Researcher: The target is a TNase-like domain-containing protein from Pseudohalioglobus lutimaris: MRRSRKWPSRPGSTYVIRNRCSISKRKQKTAAPRLITPLKVAVLAAVFSIYQYATTGKISWITTVYESVESRVSGYASRPDAGWRKAADAIEDLGATREAVPTRFDITGKVVRVVDGDTLHVFEGEGVQTRIHLYGIDAPETDQPYYNGARDALALMVAGESVGVTVVDTDWTERTVGTVYLDGKSINLEMVRAGHAWWYRKQAQYDRPLQEAERQASLQKLGLWGNADPVPPWDWKRGKR

The starting design is a 73-residue minibinder: MLEEELRRFSFEELIRLSRRLGLPIVEEAARRVLRRGDLSRPEAKRLVAERILRDARKKGYSEEEIERIIRER

Computed backbone of the complex, before any changes:
């Protein structure tokens, strides 16, 4: 067998100076939060006025307004002077949360219980407590590995918080199925993105954000994907272990 | 910024920080996670740190107050 090392001395292979620069700062200083200009204030007030008018006079304009704002940003804003550019930037910032975060929710309340990684209870006040099953995801079963990890992660994210829920369905077991939002983020999506639950294709076949979140979590071996052979809950229930 | 500083804390330091900030829900959740161990330490720290900052801001702490308390450890 050949030897492993032939070169006796070190040549002084220079340390590659990779880098001091890269550590430091990246994008920070330039991304300072912008001051709210008078124009931006006026745009926000107009958006609130439109919302107020719709809630009192017209009903289903929220999607129409969203689509209208989106097409104006991409379309014929014809004059790019400084004030108009700031208004366009403000509209883009509103659309940058692209996840289509709702401005209204079917249920708003405090999370008073986290049952497992895909089920929680929301208290709306006045004795109204609703059990919510997280739409489009499936968390480990009670006897499945990572059950407590998924539940603990969901509890850390939302226990005791006031959340908004968009109801997607009430299933045949009378469970409310919905998307839970906190601070402009879908908790359903965050659970999958961090590897605490699977994307449930049977329920959310065309949900590209959930699909991509699962793919990335799996590639990065996050959460439940750290196990060598993770078994999804629908297979676990059938004994496919 | 503040998130980066909290990444340097140990998990036990994060538990103590949650108590100093008066965040009993976070403190209890963090202690439970520590006992069970199903979450990886890096992930548990990330979730706890994010929750500490969110709850402190809601409780009315300014960014400067939080930063000062963090620096005192």
């Amino acid at each position: 067998m050949r030897r492993s090392r032939k070169w006796p001395s070190r040549p002084g292979s220079t340390y590659v100076i990779r880098n001091r620069c890269s550590i430091s700062k990246r994008k920070q200083k330039t991304a300072a939060p912008r001051l709210i200009t008078p124009l931006k204030v006026a745009v926000l007030a107009a958006v609130f006025s439109i919302y107020q008018y719709a809630t009192t006079g017209k009903i289903s304009w929220i999607t129409t307004v969203y689509e209208s704002v989106e097409s104006r940003v991409s379309g014929y804003a014809s004059r790019p002077d400084a004030g108009w550019r700031k208004a366009a930037d403000a509209i883009e910032d509103l659309g940058a949360t692209r996840e289509a975060v709702p401005t209204r929710f079917d249920i708003t309340g405090k999370v008073v219980r986290v049952v497992d990684g895909d089920t929680l209870h929301v208290f709306e006040g006045e004795g109204v407590q609703t059990r919510i099953h997280l739409y489009g995801i499936d968390a480990p079963e009670t006897d499945q590995p990572y059950y407590n990890g998924a539940r603990d992660a969901l509890a850390l994210m939302v226990a005791g918080e006031s959340v908004g829920v968009t109801v997607v369905d009430t299933d045949w077991t009378e469970r409310t199925v919905g998307t839970v939002y906190l601070d402009g983020k879908s908790i359903n999506l965050e659970m999958v993105r961090a590897g605490h639950a699977w994307w449930y294709r049977k329920q959310a076949q065309y949900d590209r954000p959930l699909q991509e979140a699962e793919r990335q979590a799996s590639l990065q071996k996050l959460g439940l994907w750290g196990n060598a052979d993770p078994v999804p809950p629908w297979d676990w229930k059938r004994g496919k272990r | 910024m503040l998130e980066e500083e909290l990444r340097r804390f140990s998990f036990e330091e994060l538990i103590r920080l949650s108590r100093r900030l008066g965040l009993p829900i976070v403190e209890e959740a963090a202690r439970r996670v520590l006992r069970r161990g199903d979450l990886s330490r890096p992930e548990a720290k990330r979730l706890v740190a994010e929750r500490i900052l969110r709850d402190a801001r809601k409780k009315g702490y300014s960014e400067e107050e939080i930063e000062r308390i963090i620096r005192e450890r």

Where does it sit?

Modeller: Binder helices 3 and 4 and their connecting loop cover the target helix bearing Asn148, Asp152 and Leu156, with Tyr146, Glu161, Asp183 and His196 nearby. All structures and binding changes here are computed, not observed.

Researcher: Binder Arg46, in helix 4, grazes target Ala194. Characterise R46L.

Modeller: Unfavourable: predicted binding suffers. Leucine makes no steady contact, and binder Glu43 loses target His196. Arginine may help position its neighbours.

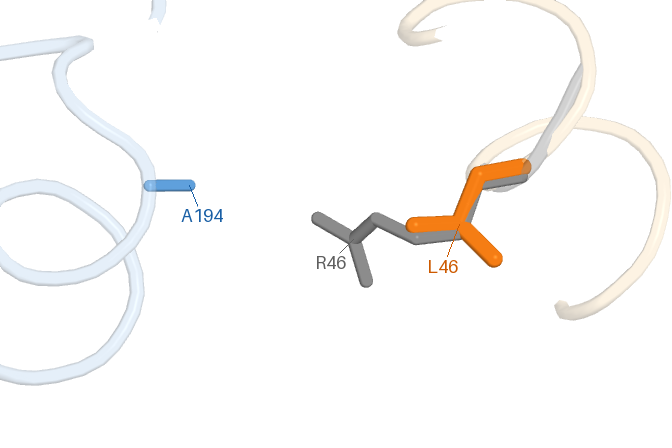
R46L near target Ala194, with the old side chain gray, the new orange and target residues blue. These views use one predicted model apiece and draw its polar contacts as dashes; the text counts only contacts that most of the models share.

Researcher: Binder Glu43, in helix 4, hydrogen-bonds to target His196. Briefly: E43S and binding?

Modeller: Essentially no predicted effect, so we keep the starting design. Serine loses the contact, suggesting that bond contributes little.

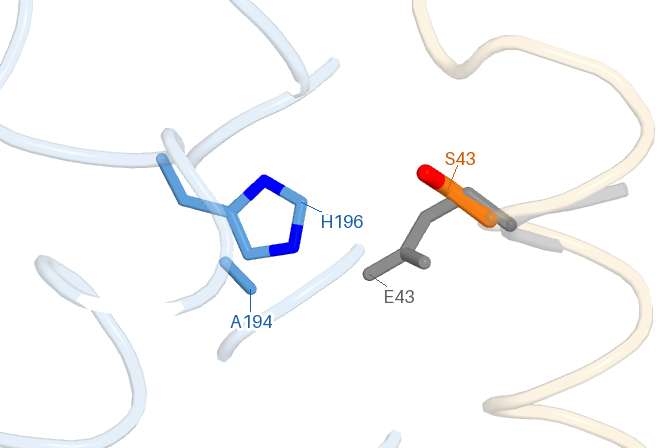
E43S near target Ala194 and His196.

Researcher: Binder Leu39, in the loop, rests against target Tyr146, Gly149 and Ala153. Should I prioritize L39P?

Modeller: No, predicted binding falls sharply. Proline makes no steady contact, and binder Asp38 loses target Asn148 and Gly149. Leucine probably anchors the loop.

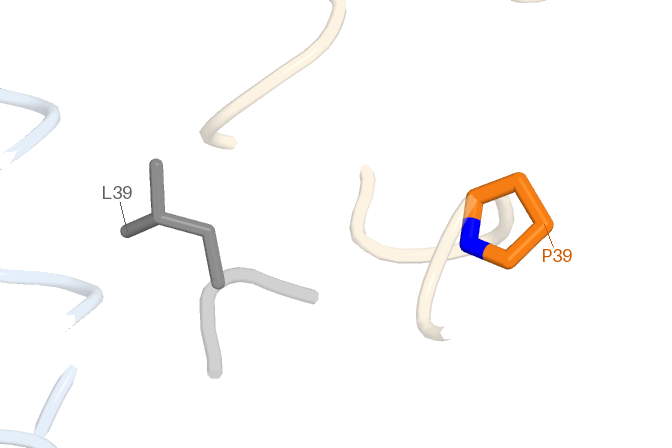
L39P, old binder overlaid on the new pose, with no target residue near enough to draw.

Researcher: Binder Arg51, in helix 4, hydrogen-bonds to the target backbone at Ala155, Leu156 and Ala159 and pairs with Glu161. Characterise R51F.

Modeller: Very unfavourable: the prediction finds no reliable binding mode. Arginine likely caps the target helix's exposed carbonyls, which phenylalanine cannot do.

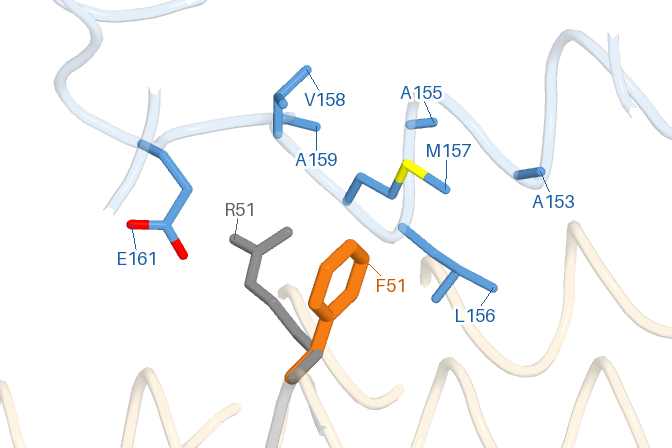
R51F overlaid on the earlier pose, near target Leu156, Ala159 and Glu161.

Researcher: In binder helix 3, Ile25 grazes target Ala159 and Gly160, and Ala29 touches Leu156. Helix 4's Asp55 lies near target Glu161. Briefly: I25F+A29M+D55N?

Modeller: It improves predicted binding and becomes the running best. Phe25 lies against Ala159, Met29 reaches Ala155 and Leu156, and Asn55 removes a like-charge pairing. Fuller packing and less repulsion could both help; their shares are unknown.

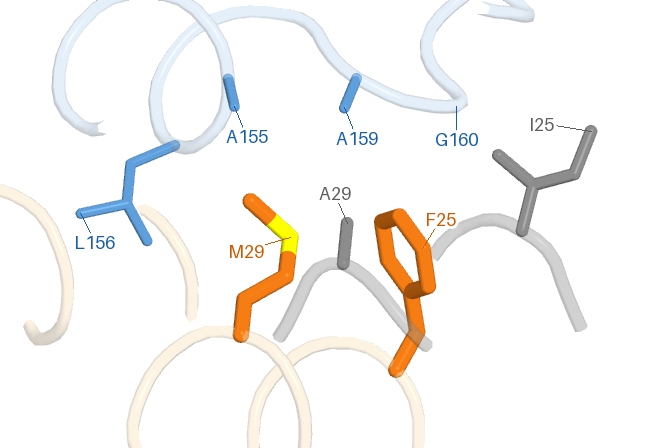
A29M and I25F near target Ala155, Leu156, Ala159 and Gly160.

Researcher: Binder Val33, in helix 3, sits against target Asp152. Should I prioritize V33Y?

Modeller: No, predicted binding falls steeply, with no dependable placement. Tyrosine is probably too large this close to the target helix.

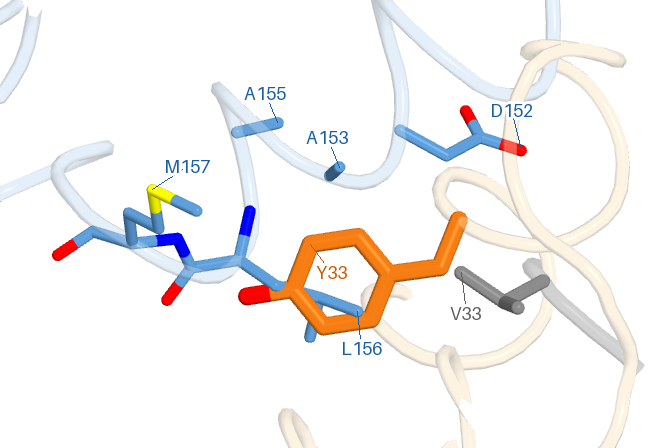
V33Y overlaid on the earlier pose, near target Asp152 and Leu156.

Researcher: Binder Arg36, in helix 3, pairs with target Asp152. In helix 4, Leu47 covers target Ala153, Leu156 and Met157, and Arg54 pairs with Asp183. Characterise R36K+L47F+R54L.

Modeller: Strongly unfavourable in the prediction, leaving the pose uncertain. Crowding by phenylalanine or lost salt bridges could explain it.

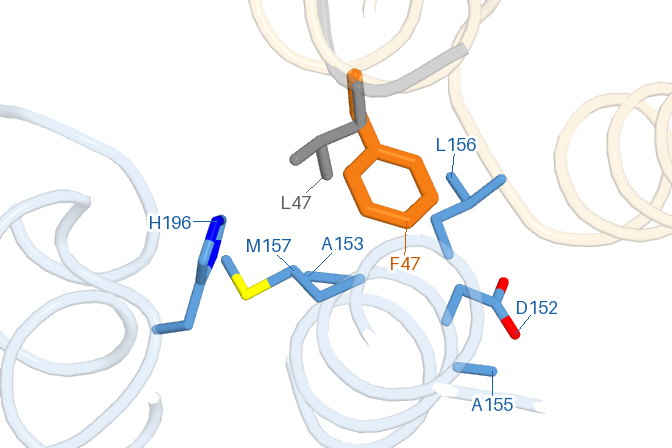
L47F overlaid on the earlier pose, near target Ala153, Leu156 and Met157.

Researcher: Binder Asp38 touches target Asn148, Leu39 touches Tyr146 and Gly149, and Arg54 pairs with Asp183. Briefly: D38Q+L39S+R54N?

Modeller: It severely impairs predicted binding, and no convincing complex emerges. Shrinking the loop's leucine while removing a distant positive charge may loosen both ends.

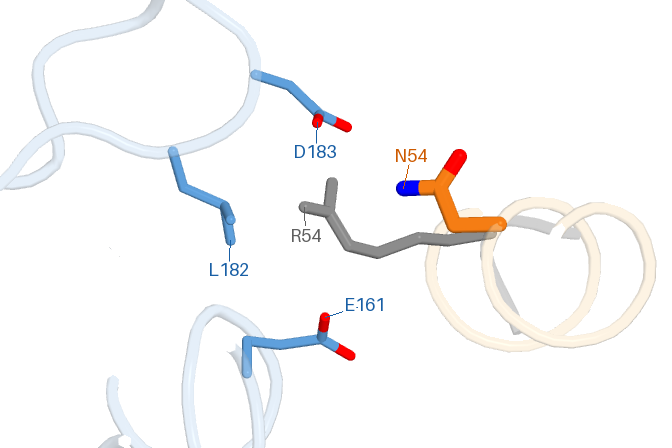
R54N overlaid on the earlier pose, near target Glu161, Leu182 and Asp183.

Researcher: Binder Val33, Glu43 and Arg54 meet target Asp152, His196 and Asp183, respectively. Should I prioritize V33L+E43D+R54L?

Modeller: No, expected binding drops heavily and the pose is unresolved. Leucine cannot pair with Asp183, but Arg54 never changes alone in these mutants, so its role remains an inference.

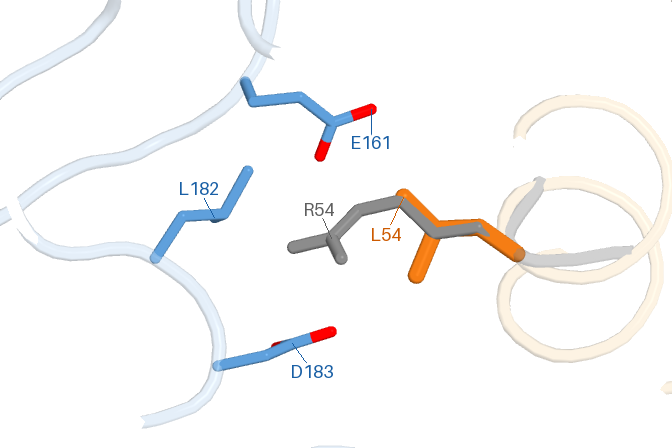
R54L overlaid on the earlier pose, near target Glu161, Leu182 and Asp183.

Researcher: Binder Glu43 still hydrogen-bonds to target His196. Characterise E43S on the current running best.

Modeller: Favourable: predicted binding improves, and it carries forward. Serine only brushes His196, while binder Leu39 gains contact with target Asp152. The loop may settle differently, though the contacts don't explain why this mutation was neutral earlier.

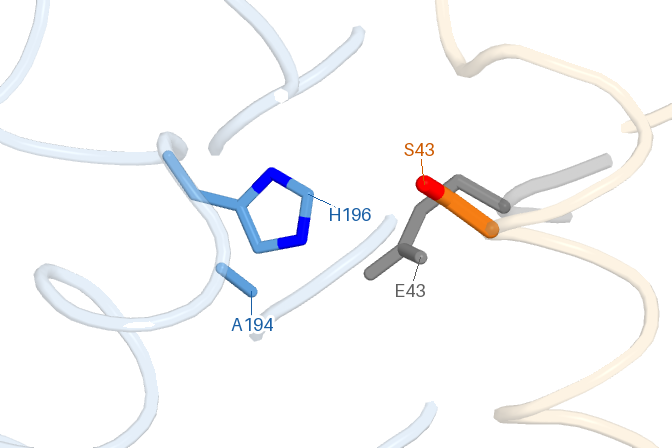
E43S near target Ala194 and His196.

Researcher: Binder Met29 touches target Leu156, Arg36 pairs with Asp152, and helix 4's Lys58 pairs with Glu161. Briefly: M29T+R36N+K58A?

Modeller: It impairs predicted binding. Thr29 retains Leu156 and Asn36 hydrogen-bonds to Asp152, but Ala58 reaches nothing. Losing the salt bridges probably outweighs that neutral hydrogen bond.

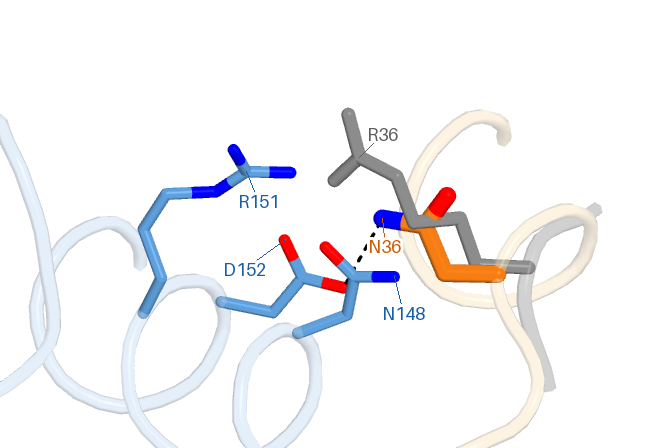
R36N near target Asn148, Arg151 and Asp152.

Researcher: Binder Met29 lies against target Leu156. Should I prioritize M29F?

Modeller: No, predicted binding falls a long way, without a trustworthy pose. A rigid ring may not fit where flexible methionine does.

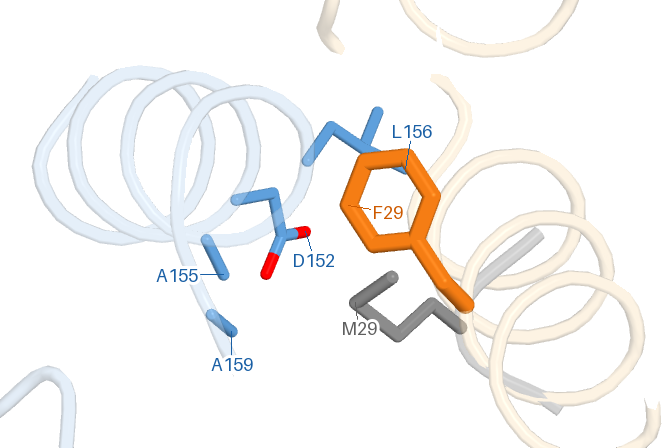
M29F overlaid on the earlier pose, near target Ala155 and Leu156.

Researcher: Binder Val33 now touches target Asp152 and Leu156. Characterise V33L.

Modeller: Very unfavourable for predicted binding. Leucine keeps both partners, but binder Arg36 and Leu39 lose packing against Asp152, and Asp38 loses its hydrogen bond to target Asn148. As with tyrosine, extra bulk seems the problem, even just one carbon.

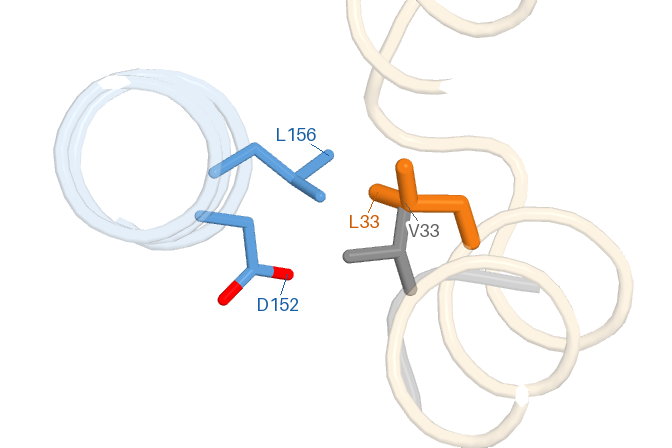
V33L near target Asp152 and Leu156.

Researcher: Binder Leu39 contacts target Gly149, Asp152 and Ala153; Ser43 brushes His196; Leu47 covers Ala153, Leu156 and Met157. Briefly: L39R+S43I+L47M?

Modeller: It greatly impairs predicted binding, and the binder shifts. Arg39 moves to target Lys221 and Leu222, Ile43 meets Ala194 and Leu222, and Met47 keeps only Met157. These new contacts apparently cannot replace the leucines' fit against the central helix.

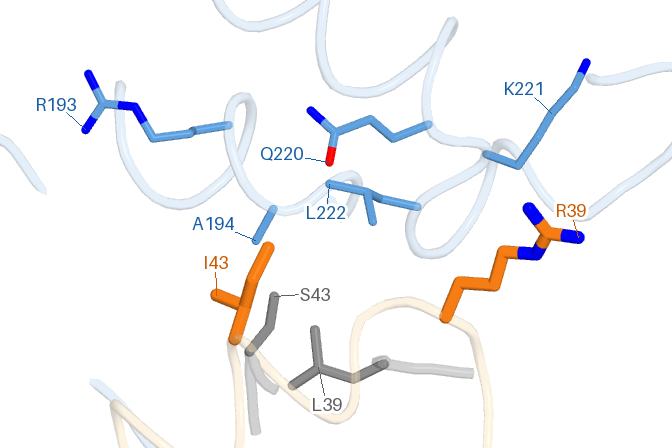
L39R and S43I, old binder overlaid on the new pose, near target Ala194, Lys221 and Leu222.

Researcher: Binder Arg36 pairs with target Asp152, Arg51 bonds to the helix end and Glu161, and Asn55 grazes Glu161. Should I prioritize R36E+R51Y+N55F?

Modeller: No, modelled binding falls sharply, with no settled orientation. Glutamate would likely repel Asp152, and tyrosine cannot reproduce arginine's bonding.

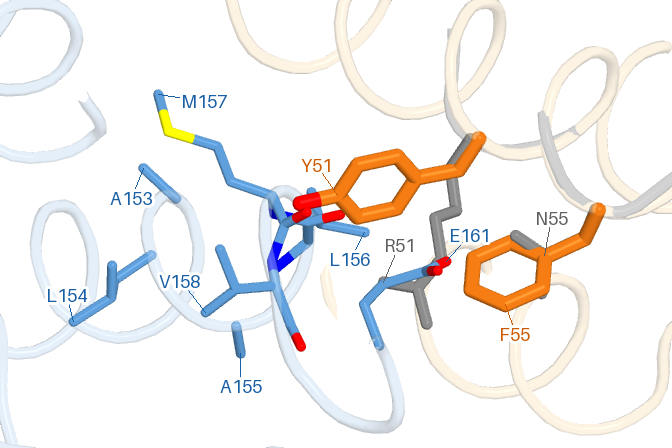
R51Y and N55F overlaid on the earlier pose, near target Leu156 and Glu161.

Researcher: Binder Leu47 covers target Ala153, Leu156 and Met157, while Arg51 and Lys58 pair with Glu161. Characterise L47V+R51K+K58L.

Modeller: Highly unfavourable as predicted, with no credible docking. Valine has less reach, lysine lacks arginine's broad hydrogen-bonding group, and leucine has no charge. Any could contribute.

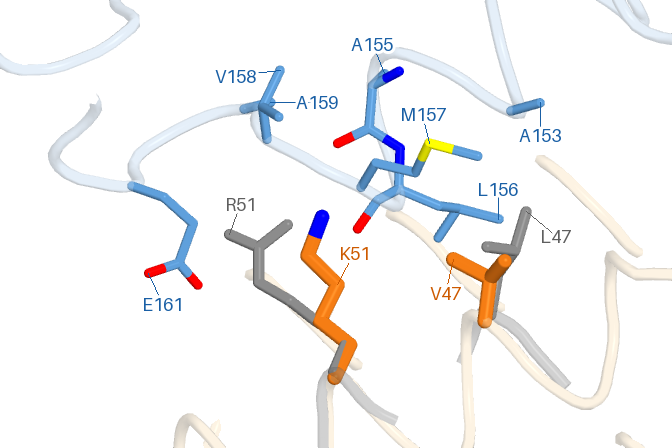
R51K and L47V overlaid on the earlier pose, near target Leu156, Met157 and Glu161.

Researcher: Binder Arg51 retains its target backbone bonds and Glu161 salt bridge. Briefly: R51F on this running best?

Modeller: It again badly impairs predicted binding. This time phenylalanine settles against target Leu156, but the polar bonds vanish. Hydrophobic contact appears a poor substitute.

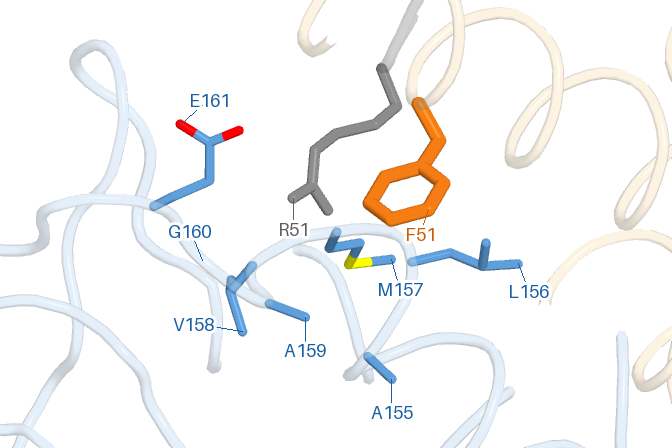
R51F near target Leu156, Ala159 and Glu161.

Researcher: Binder Ser40, in the loop, has no steady target contact. Should I prioritize S40P?

Modeller: Yes, predicted binding rises, making it the running best. Proline meets target Tyr146 and may stiffen the loop, despite binder Asp38 now lying near like-charged target Asp152. Unlike L39P, it adds a contact without sacrificing the leucine.

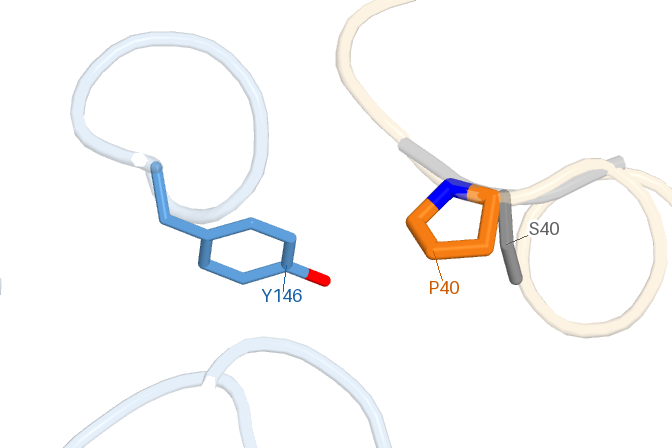
S40P near target Tyr146.

Researcher: Which design is best overall?

Modeller: I25F+A29M+S40P+E43S+D55N, predicted to bind far better than the start: MLEEELRRFSFEELIRLSRRLGLPFVEEMARRVLRRGDLPRPSAKRLVAERILRNARKKGYSEEEIERIIRER

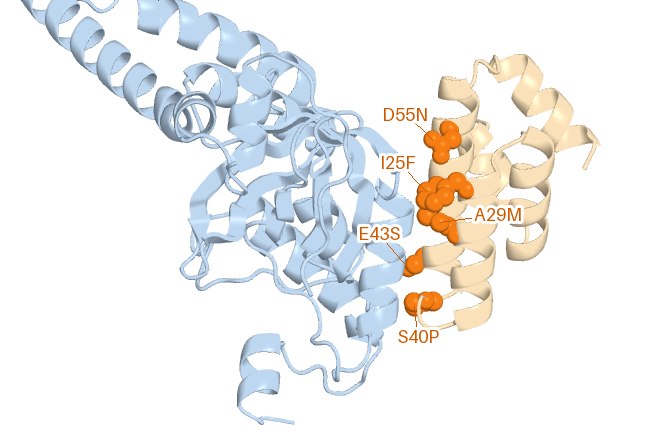
The final complex, target pale blue and binder pale orange, with changed side chains as orange spheres.

Researcher: What does this target want from a binder?

Modeller: The predictions favor a close hydrophobic fit along the target helix: compact valine at binder position 33, flexible methionine at 29, and leucines at 39 and 47. Phe25 against target Ala159 and Pro40 against Tyr146 extend it, and small serine suits position 43.

Around that core, they favor positive charges facing the target's acids: binder Arg36 at Asp152, Arg54 at Asp183 and Glu161, and Lys58 at Glu161, with neutral Asn55 alongside. The evidence for these, and for Phe25 and Leu47, comes from combined mutations. Clearer is the case for Arg51, which bonds to both the target backbone and Glu161. The predictions argue against aromatic rings at 29 and 51, anything bulkier than valine at 33, proline at 39 and leucine at 46.